User: What is the target, and where does the binder sit?

Expert: The target is a bacterial protein with an NADPH-dependent FMN reductase-like domain. The binder, a nanobody, sits near its C-terminus, across two helices, a strand and the neighboring loops. All structures here are models, so every effect on binding is a prediction rather than a measurement.

User: Here is the target: MNTLILNGSQSSGGSALDSWVGRYGASLERSGADVVEIVRLRDLGIKTCTGCWSCWWATPGLCALHDGMAGLYPKVVAADLVVWAVPLVLGAQNALTKKAQDRMIPLLHPYIELVSGESHHRRRYARYPDLALVVEPGLEDGERDVATVRRLFERFALNCRSRLSFFATTSMDPKEAADETRSA

And the starting nanobody: QVQLQESGGGLVQPGGSLRLSCAASGRDFRIDAMSWFRQAPGKEREFVATATSSGRRTFYADSVQGRFTVSRDNAKNTVYLQMNSLKPEDTAVYYCAIGIFSGRYRIYDYWGQGTQVTVSS

Structure prediction before any mutation:
């Protein structure tokens, strides 16, 4: 099983999310023939999507912006599972993970179809990975904030003609989270 | 539209057993925890048991540990509560609830209507 973990922490130098993600990834690898790759989104120099539409029309599947996202797209397409590790800021996903999500447009086809009664883009590729979400709540983030972000990621997964196959918060032990991920 | 329907309640003598079921419909609940709560007359609703999304991990209130067993069948979207060695103190309306059970985060968006369990001689 090929698992890609997108570490959304903006903090350098030993963030709690960095540690949690490292332990989670190690636990997944110890459990079998799993291949785990951790990508720190903060290292990619992700530029904000300009809405230029080049990835749909002029250079299908390729963004006009030149940054580390270009190297990420093939890894996402090749994965069996993509885990989004998302810090919350003031009750919402942080800016870094939101930028990365918005930059996933090249993976989608411009045409729209109904999936489970909702409008979604057609798949550009034959297969898309399952998604997982791990949320790191801040001190002031409540239960409703956590639930809201989960619902938004459920919708994001449907846009990719995929499913959210696992959800956790970082208050869960990383080894327990790894065990639940494999059972999904 | 999400619906949760409990069944299996009833009257039983002390020391007896009951098995509660809660069938869920209206969406896929494979990533949700399925839990049981109860409310005795004049008391606040209290946690009883939960099965995590996989069903491989279970958690129980101290008052029922060793006597009750929670399980789930994800193919049927159904959670069960096997209640053994019942005591008069177990008399309550039992509710199923579905939501998030992750570390300290316990968030239940969906609740059943409840089924009465009465333990009395």
């Amino acid at each position: 099983m090929n698992t890609l973990i997108l570490n959304g922490s903006q903090s350098s130098g030993g963030s709690a999310l960095d540690s949690w993600v490292g332990r989670y990834g190690a636990s997944l690898e110890r459990s079998g023939a799993d291949v785990v790759e951790i990508v720190r989104l903060r290292d990619l120099g992700i530029k904000t999507c300009t809405g230029c539409w080049s990835c749909w029309w002029a250079t299908p599947g390729l963004c006009a912006l030149h940054d580390g996202m270009a190297g990420l797209y093939p890894k996402v397409v090749a994965a069996d599972l993509v885990v989004w590790a998302v810090p919350l800021v003031l009750g919402a996903q942080n800016a870094l993970t939101k930028k990365a999500q918005d930059r996933m447009i090249p993976l989608l086809h411009p045409y729209i179809e109904l999936v489970s009664g909702e409008s979604h883009h057609r798949r550009r590729y034959a297969r898309y990975p399952d998604l997982a979400l791990v949320v790191e709540p801040g001190l002031e983030d409540g239960e409703r904030d956590v639930a809201t972000v989960r619902r938004l990621f459920e919708r994001f997964a449907l846009n990719c003609r995929s499913r959210l196959s696992f959800f956790a918060t970082t208050s869960m032990d990383p080894k327990e989270a790894a065990d639940e991920t494999r059972s999904a | 539209q999400v619906q949760l329907q409990e069944s299996g309640g009833g009257l039983v003598q002390p020391g007896g057993s009951l098995r509660l079921s809660c069938a869920a419909s209206g969406r896929d609940f494979r990533i949700d925890a399925m839990s049981w709560f109860r409310q005795a007359p004049g008391k606040e609703r209290e946690f009883v048991a939960t099965a995590t999304s996989s069903g491989r991990r279970t958690f129980y209130a101290d008052s029922v540990q060793g006597r009750f067993t929670v399980s789930r069948d994800n193919a049927k979207n159904t959670v069960y509560l096997q209640m053994n060695s019942l005591k008069p103190e177990d008399t309550a309306v039992y509710y199923c609830a579905i939501g998030i059970f992750s570390g300290r985060y316990r968030i239940y968006d969906y609740w059943g209507q409840g089924t009465q369990v009465t333990v009395s001689s």

How do they fit together?

Expert: Numbering is sequential along each chain, with no antibody scheme. Every swap is in the binder, and every residue mentioned above 121 is the target's. CDR1 meets R150 and E154, CDR2 faces acidic E176, D179 and E180, and CDR3 lies between the strand at F167–T169 and the helix at E143–R151.

User: Would I107H help or hurt the interaction?

Expert: Help, the prediction says. In CDR3, I107 packs against E143 and V146. Histidine keeps E143 and trades V146 for A147, while the backbone of binder R106 gains a hydrogen bond to E143. A polar ring may suit this partly charged helix better. This mutant becomes the parent sequence.

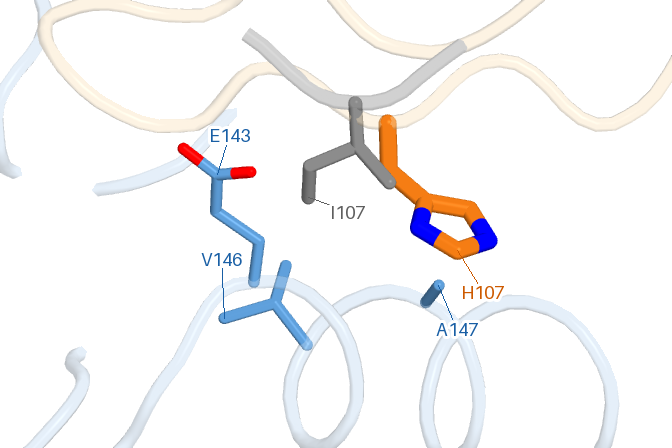
I107H beside target E143, V146 and A147, with the old side chain gray, the new one orange and target residues blue. The close-ups each come from a single predicted structure, whose polar contacts are dashed; the discussion ignores those that don't recur across predictions.

User: Does S102A impair binding?

Expert: Yes, predicted binding is badly impaired. S102 in CDR3 hydrogen-bonds to T169 through both side chain and backbone, and to S171 through its backbone. With alanine, no reliable binding arrangement emerges, which suggests the hydroxyl anchors the loop. Serine stays.

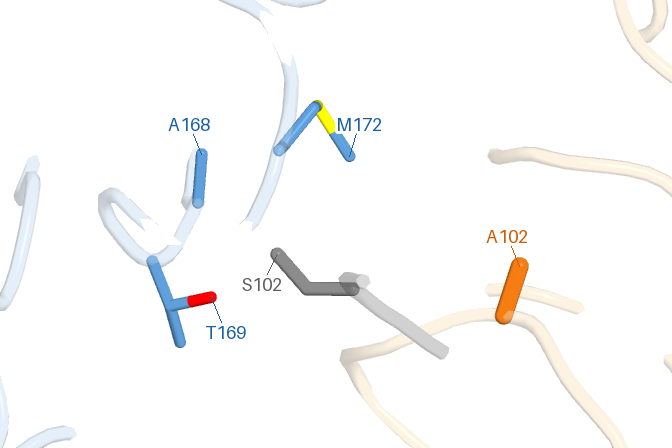
S102A overlaid on the parent's pose, near target A168, T169 and M172.

User: Is combining R27K, S54K and R57P harmful or helpful?

Expert: Helpful, according to the models. In CDR1, K27 gives up arginine's salt bridge to E154. In CDR2, S54 hydrogen-bonds to E180, whereas K54 reaches the backbone of S165. P57 rests against E180, replacing R57's salt bridges to E176 and D179. Binder I31 gains contacts with R150 and F167, while T52 and R56 lose hydrogen bonds. The credit can't be divided from this mutant, and all three swaps join the parent sequence.

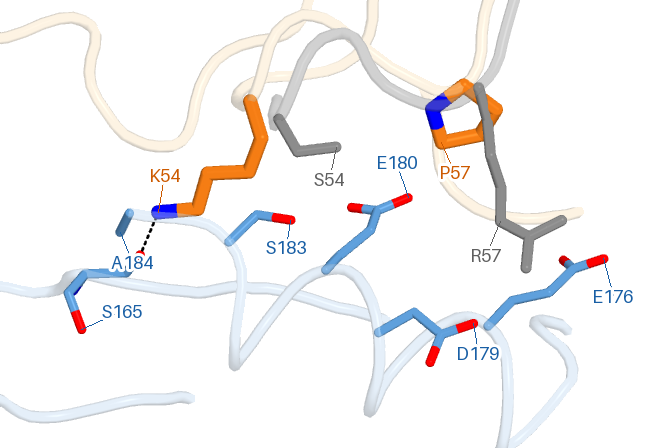
S54K and R57P among target S165, E176, D179, E180 and S183.

User: Is the K27R mutant a stronger binder?

Expert: No, it's predicted to be much weaker, with no dependable placement on the target. K27 only grazes E154, so the contacts don't explain this. The reversal does support lysine in this background, and it stays.

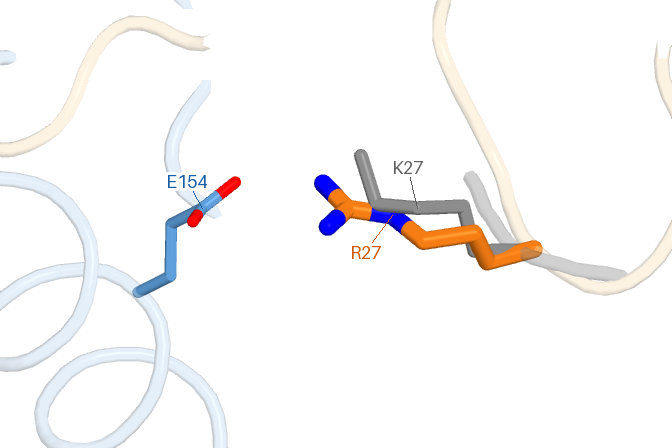
K27R overlaid on the parent's pose, near target E154.

User: Does S102A on this newer parent sequence bind more tightly than that parent does?

Expert: No, far less tightly in the prediction. Serine still bonds to T169 and S171, and alanine again leaves the docking uncertain. The hydroxyl seems to matter in both backgrounds, so it is kept.

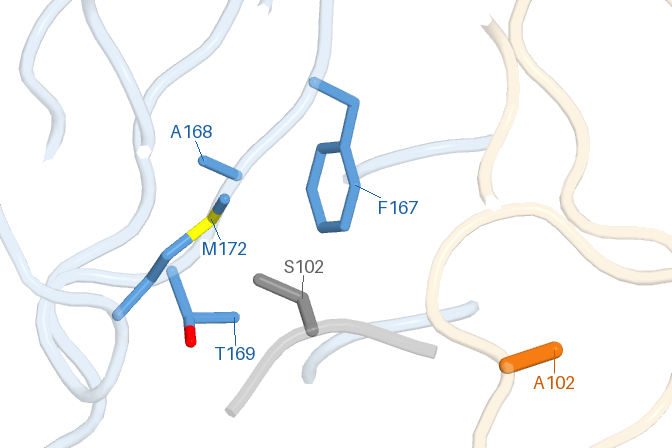
S102A overlaid on the parent's pose, near target F167, A168, T169 and M172.

User: Would G103S help or hurt?

Expert: Hurt, and badly, the models suggest. G103 in CDR3 only brushes S171 and M172, yet the serine mutant finds no convincing fit. Glycine allows backbone angles that other residues resist, which may help position binder S102. It is retained.

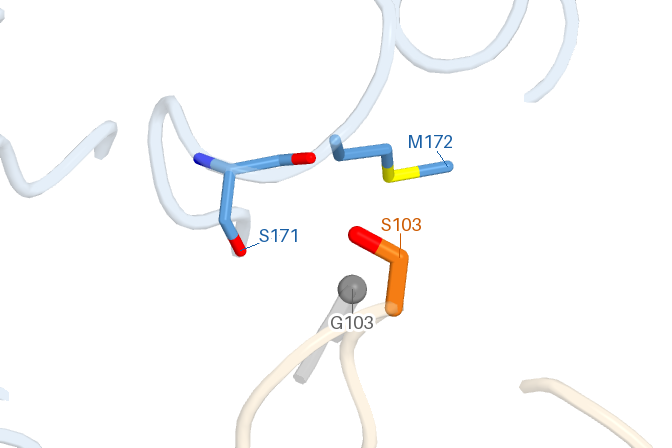
G103S overlaid on the parent's pose, near target S171 and M172.

User: Do S53P and P57H together impair binding?

Expert: No, they improve predicted binding. In CDR2, position 53 hardly meets E180 as either residue, though proline may stiffen the loop. H57 trades proline's contact with E180 for packing on E176 and D179, plus a hydrogen bond to D179. Binder T52 regains its bond to E180, and K54 leaves S183 while bonding to E180 and the backbone of R182. Hydrogen-bond donors plausibly suit this acidic helix, but neither swap is isolated. Both enter the parent sequence.

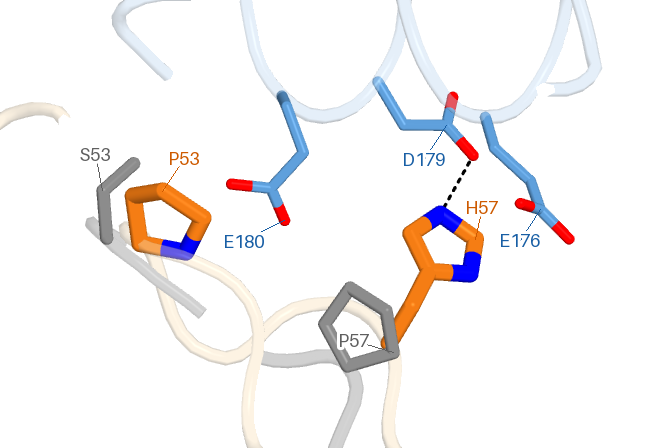
P57H and S53P beside target E176, D179 and E180.

User: Is the combination of R30Q, R56L and F59W harmful or helpful?

Expert: Very harmful, by the prediction. R30 in CDR1 packs against S165 and R163, despite sharing the latter's charge. In CDR2, R56 bonds to E180 and the backbones of D179 and R182, while F59 skims E176. None of the replacements holds a lasting contact. The binder shifts, K54 loses bonds to T181 and R182, and S102 loses its bond to S171. Leucine's inability to donate side-chain hydrogen bonds may contribute. None is kept.

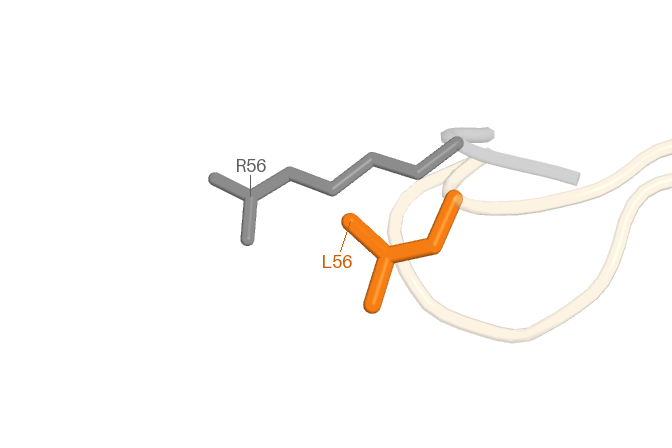
R56L, with the old binder overlaid on the new pose and no target residue close enough to draw.

User: Is G103S a stronger binder in the present background?

Expert: No, it's again expected to be much weaker. Where glycine brushes S171 and M172, serine brushes only S171. Binder T52 and K54 lose hydrogen bonds to E180, and D32 approaches the like-charged E154, although K27 gains a salt bridge there and K54 a bond to S183. A small change in CDR3 seems to unsettle the other loops, so glycine stays.

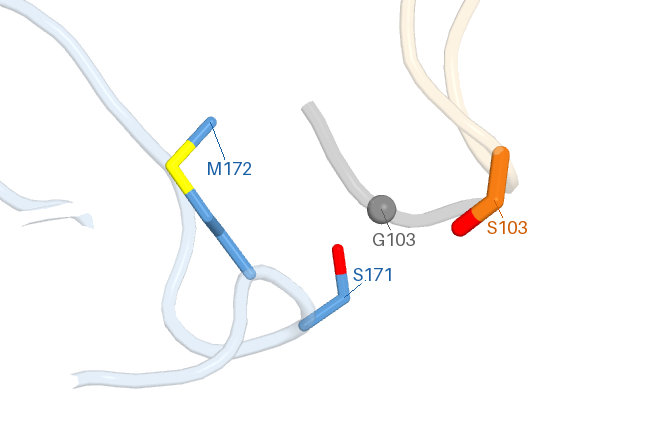
G103S beside target S171 and M172.

User: Does the R30Y, D32V mutant bind more tightly than the parent sequence?

Expert: No, the models have it binding far less tightly, with no trustworthy pose. These CDR1 swaps replace the arginine lying against R163 and S165 and the aspartate paired with R150. Valine can't form that salt bridge, a plausible cause, though tyrosine may contribute. Both are dropped.

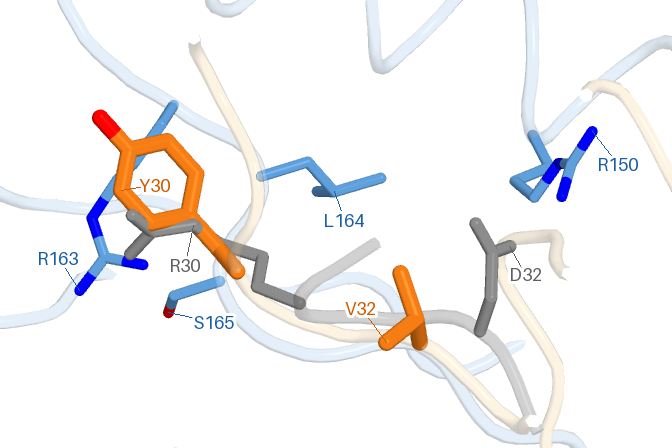
R30Y and D32V near target R150, R163, L164 and S165.

User: Would K27R, H57R and H107I together help or hurt?

Expert: Hurt, by a large predicted margin. These restore three starting residues. Unlike the unengaged K27, R27 pairs with E154, but it also nears positive R150. R57 replaces histidine's hydrogen bond with salt bridges to E176 and D179. I107 packs on E143 and V146, where H107 now meets R144 and A147. Binder T52 loses E180, and I31 loses F166. Extra salt bridges apparently don't make up for the rest, and the parent sequence stands.

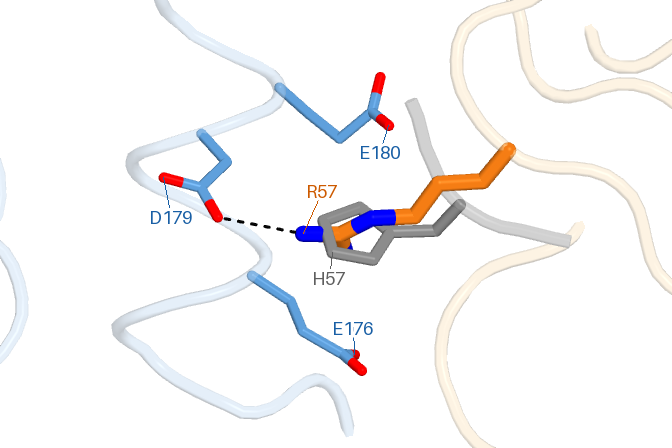
H57R beside target E176, D179 and E180.

User: Do I31T, T52V and G55D together impair binding?

Expert: Yes, severely in the prediction, leaving no credible complex. I31 in CDR1 packs against R150, E154 and L164–F166, and threonine offers less nonpolar surface. In CDR2, valine lacks the hydroxyl that T52 gives E180, and D55 puts a negative charge where glycine skirts that same acid. Any of these could be responsible, and none carries forward.

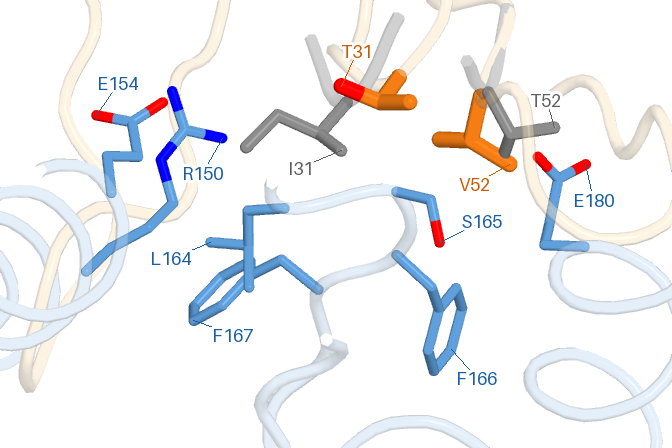
I31T and T52V overlaid on the parent's pose, near target R150, E154, L164–F167 and E180.

User: Is D32N harmful or helpful?

Expert: Strongly harmful, the models indicate. Asparagine nearly matches aspartate's shape but lacks the charge for the R150 salt bridge, and the binder no longer settles reliably. Together with the D32V-containing mutant, this points to a need for negative charge. D32 stays.

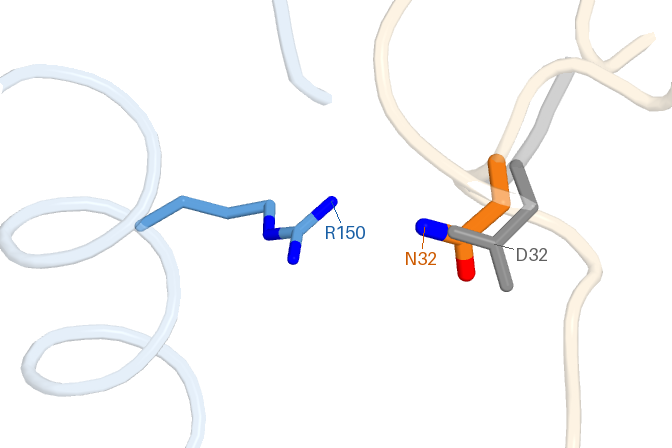
D32N beside target R150.

User: Is the I100T mutant a stronger binder?

Expert: No, it's computed to be much weaker, with no well-defined docking. I100 in CDR3 nestles against A147, R150 and F167. Smaller, polar threonine probably fills this largely nonpolar spot poorly, so isoleucine is kept.

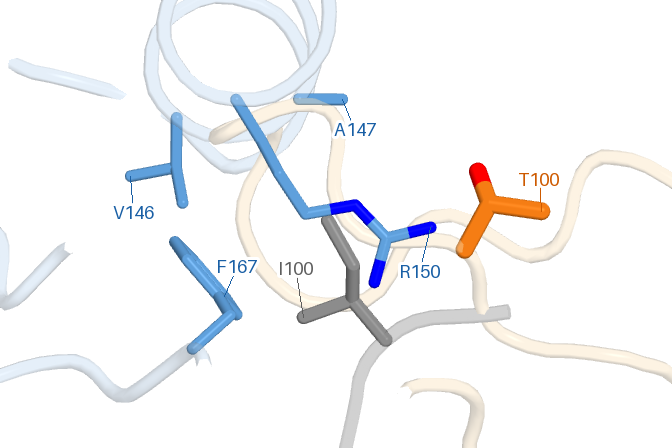
I100T overlaid on the parent's pose, near target V146, A147, R150 and F167.

User: Does the G55L, S102R, G103R mutant bind more tightly than the parent sequence?

Expert: No, far less tightly by prediction, and its position is unresolved. Bulky residues replace the glycines bordering E180 and S171, and arginine removes the hydroxyl bonded to T169. That fits the single swaps at 102 and 103, while L55's own effect is unknown. All are discarded.

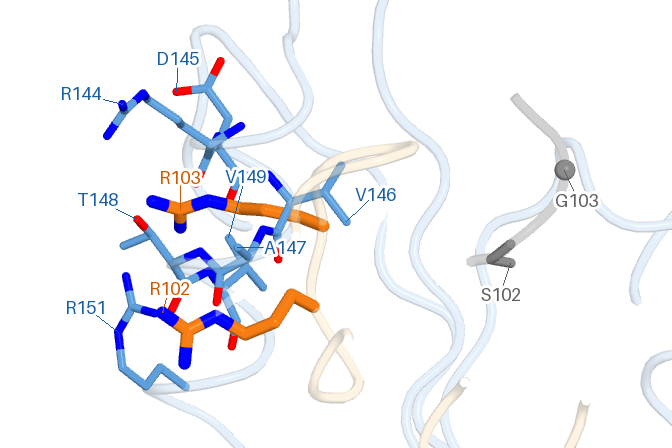
S102R and G103R overlaid on the parent's pose, near target R144–V149 and R151.

User: Would R30V with Y105L help or hurt?

Expert: Hurt considerably, in the models, which find no convincing fit. Y105 in CDR3 spans P137, G142, E143, V146, T169 and S171, a surface that leucine probably can't cover. Valine also shortens position 30's reach toward R163 and S165. Their effects can't be separated, and neither is adopted.

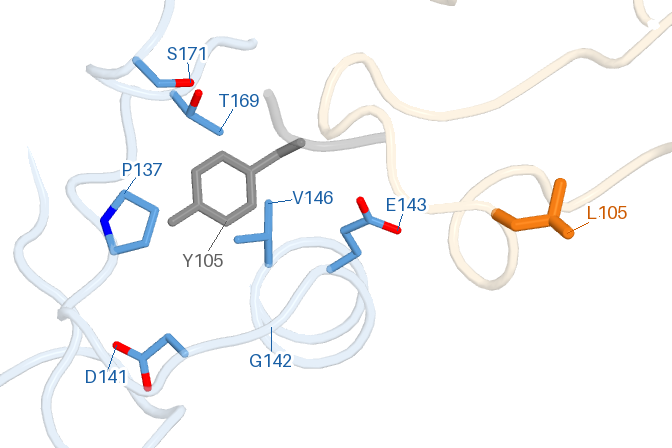
Y105L overlaid on the parent's pose, near target P137, G142, E143, V146, T169 and S171.

User: Which design comes out best overall?

Expert: The one carrying R27K, S53P, S54K, R57H and I107H: QVQLQESGGGLVQPGGSLRLSCAASGKDFRIDAMSWFRQAPGKEREFVATATPKGRHTFYADSVQGRFTVSRDNAKNTVYLQMNSLKPEDTAVYYCAIGIFSGRYRHYDYWGQGTQVTVSS

It is predicted to bind far better than the start, with moderate confidence in the modeled interface.

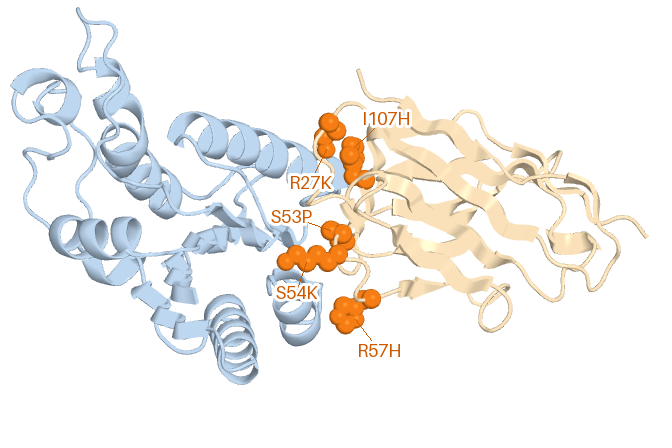
The final complex, with the target pale blue, the binder pale orange and side chains that differ from the start as orange spheres.

User: What does this target want from a binder?

Expert: The predictions favor an acid at binder position 32 facing R150, a hydrophobic side chain at 100 against A147 and F167, serine at 102 bonding to T169, and glycine at 103. Single swaps also favor histidine over isoleucine at 107 and lysine over arginine at 27.

Less certainly, since the evidence comes from combined swaps, they favor nonpolar I31, aromatic Y105, long R30, and hydrogen-bond donors at 52, 54, 56 and 57 facing D179–R182, alongside P53.

They argue against neutralizing D32, making position 100 smaller and polar, removing the S102 hydroxyl, or adding a side chain at 103. Extra salt bridges are no guarantee of a better predicted binder.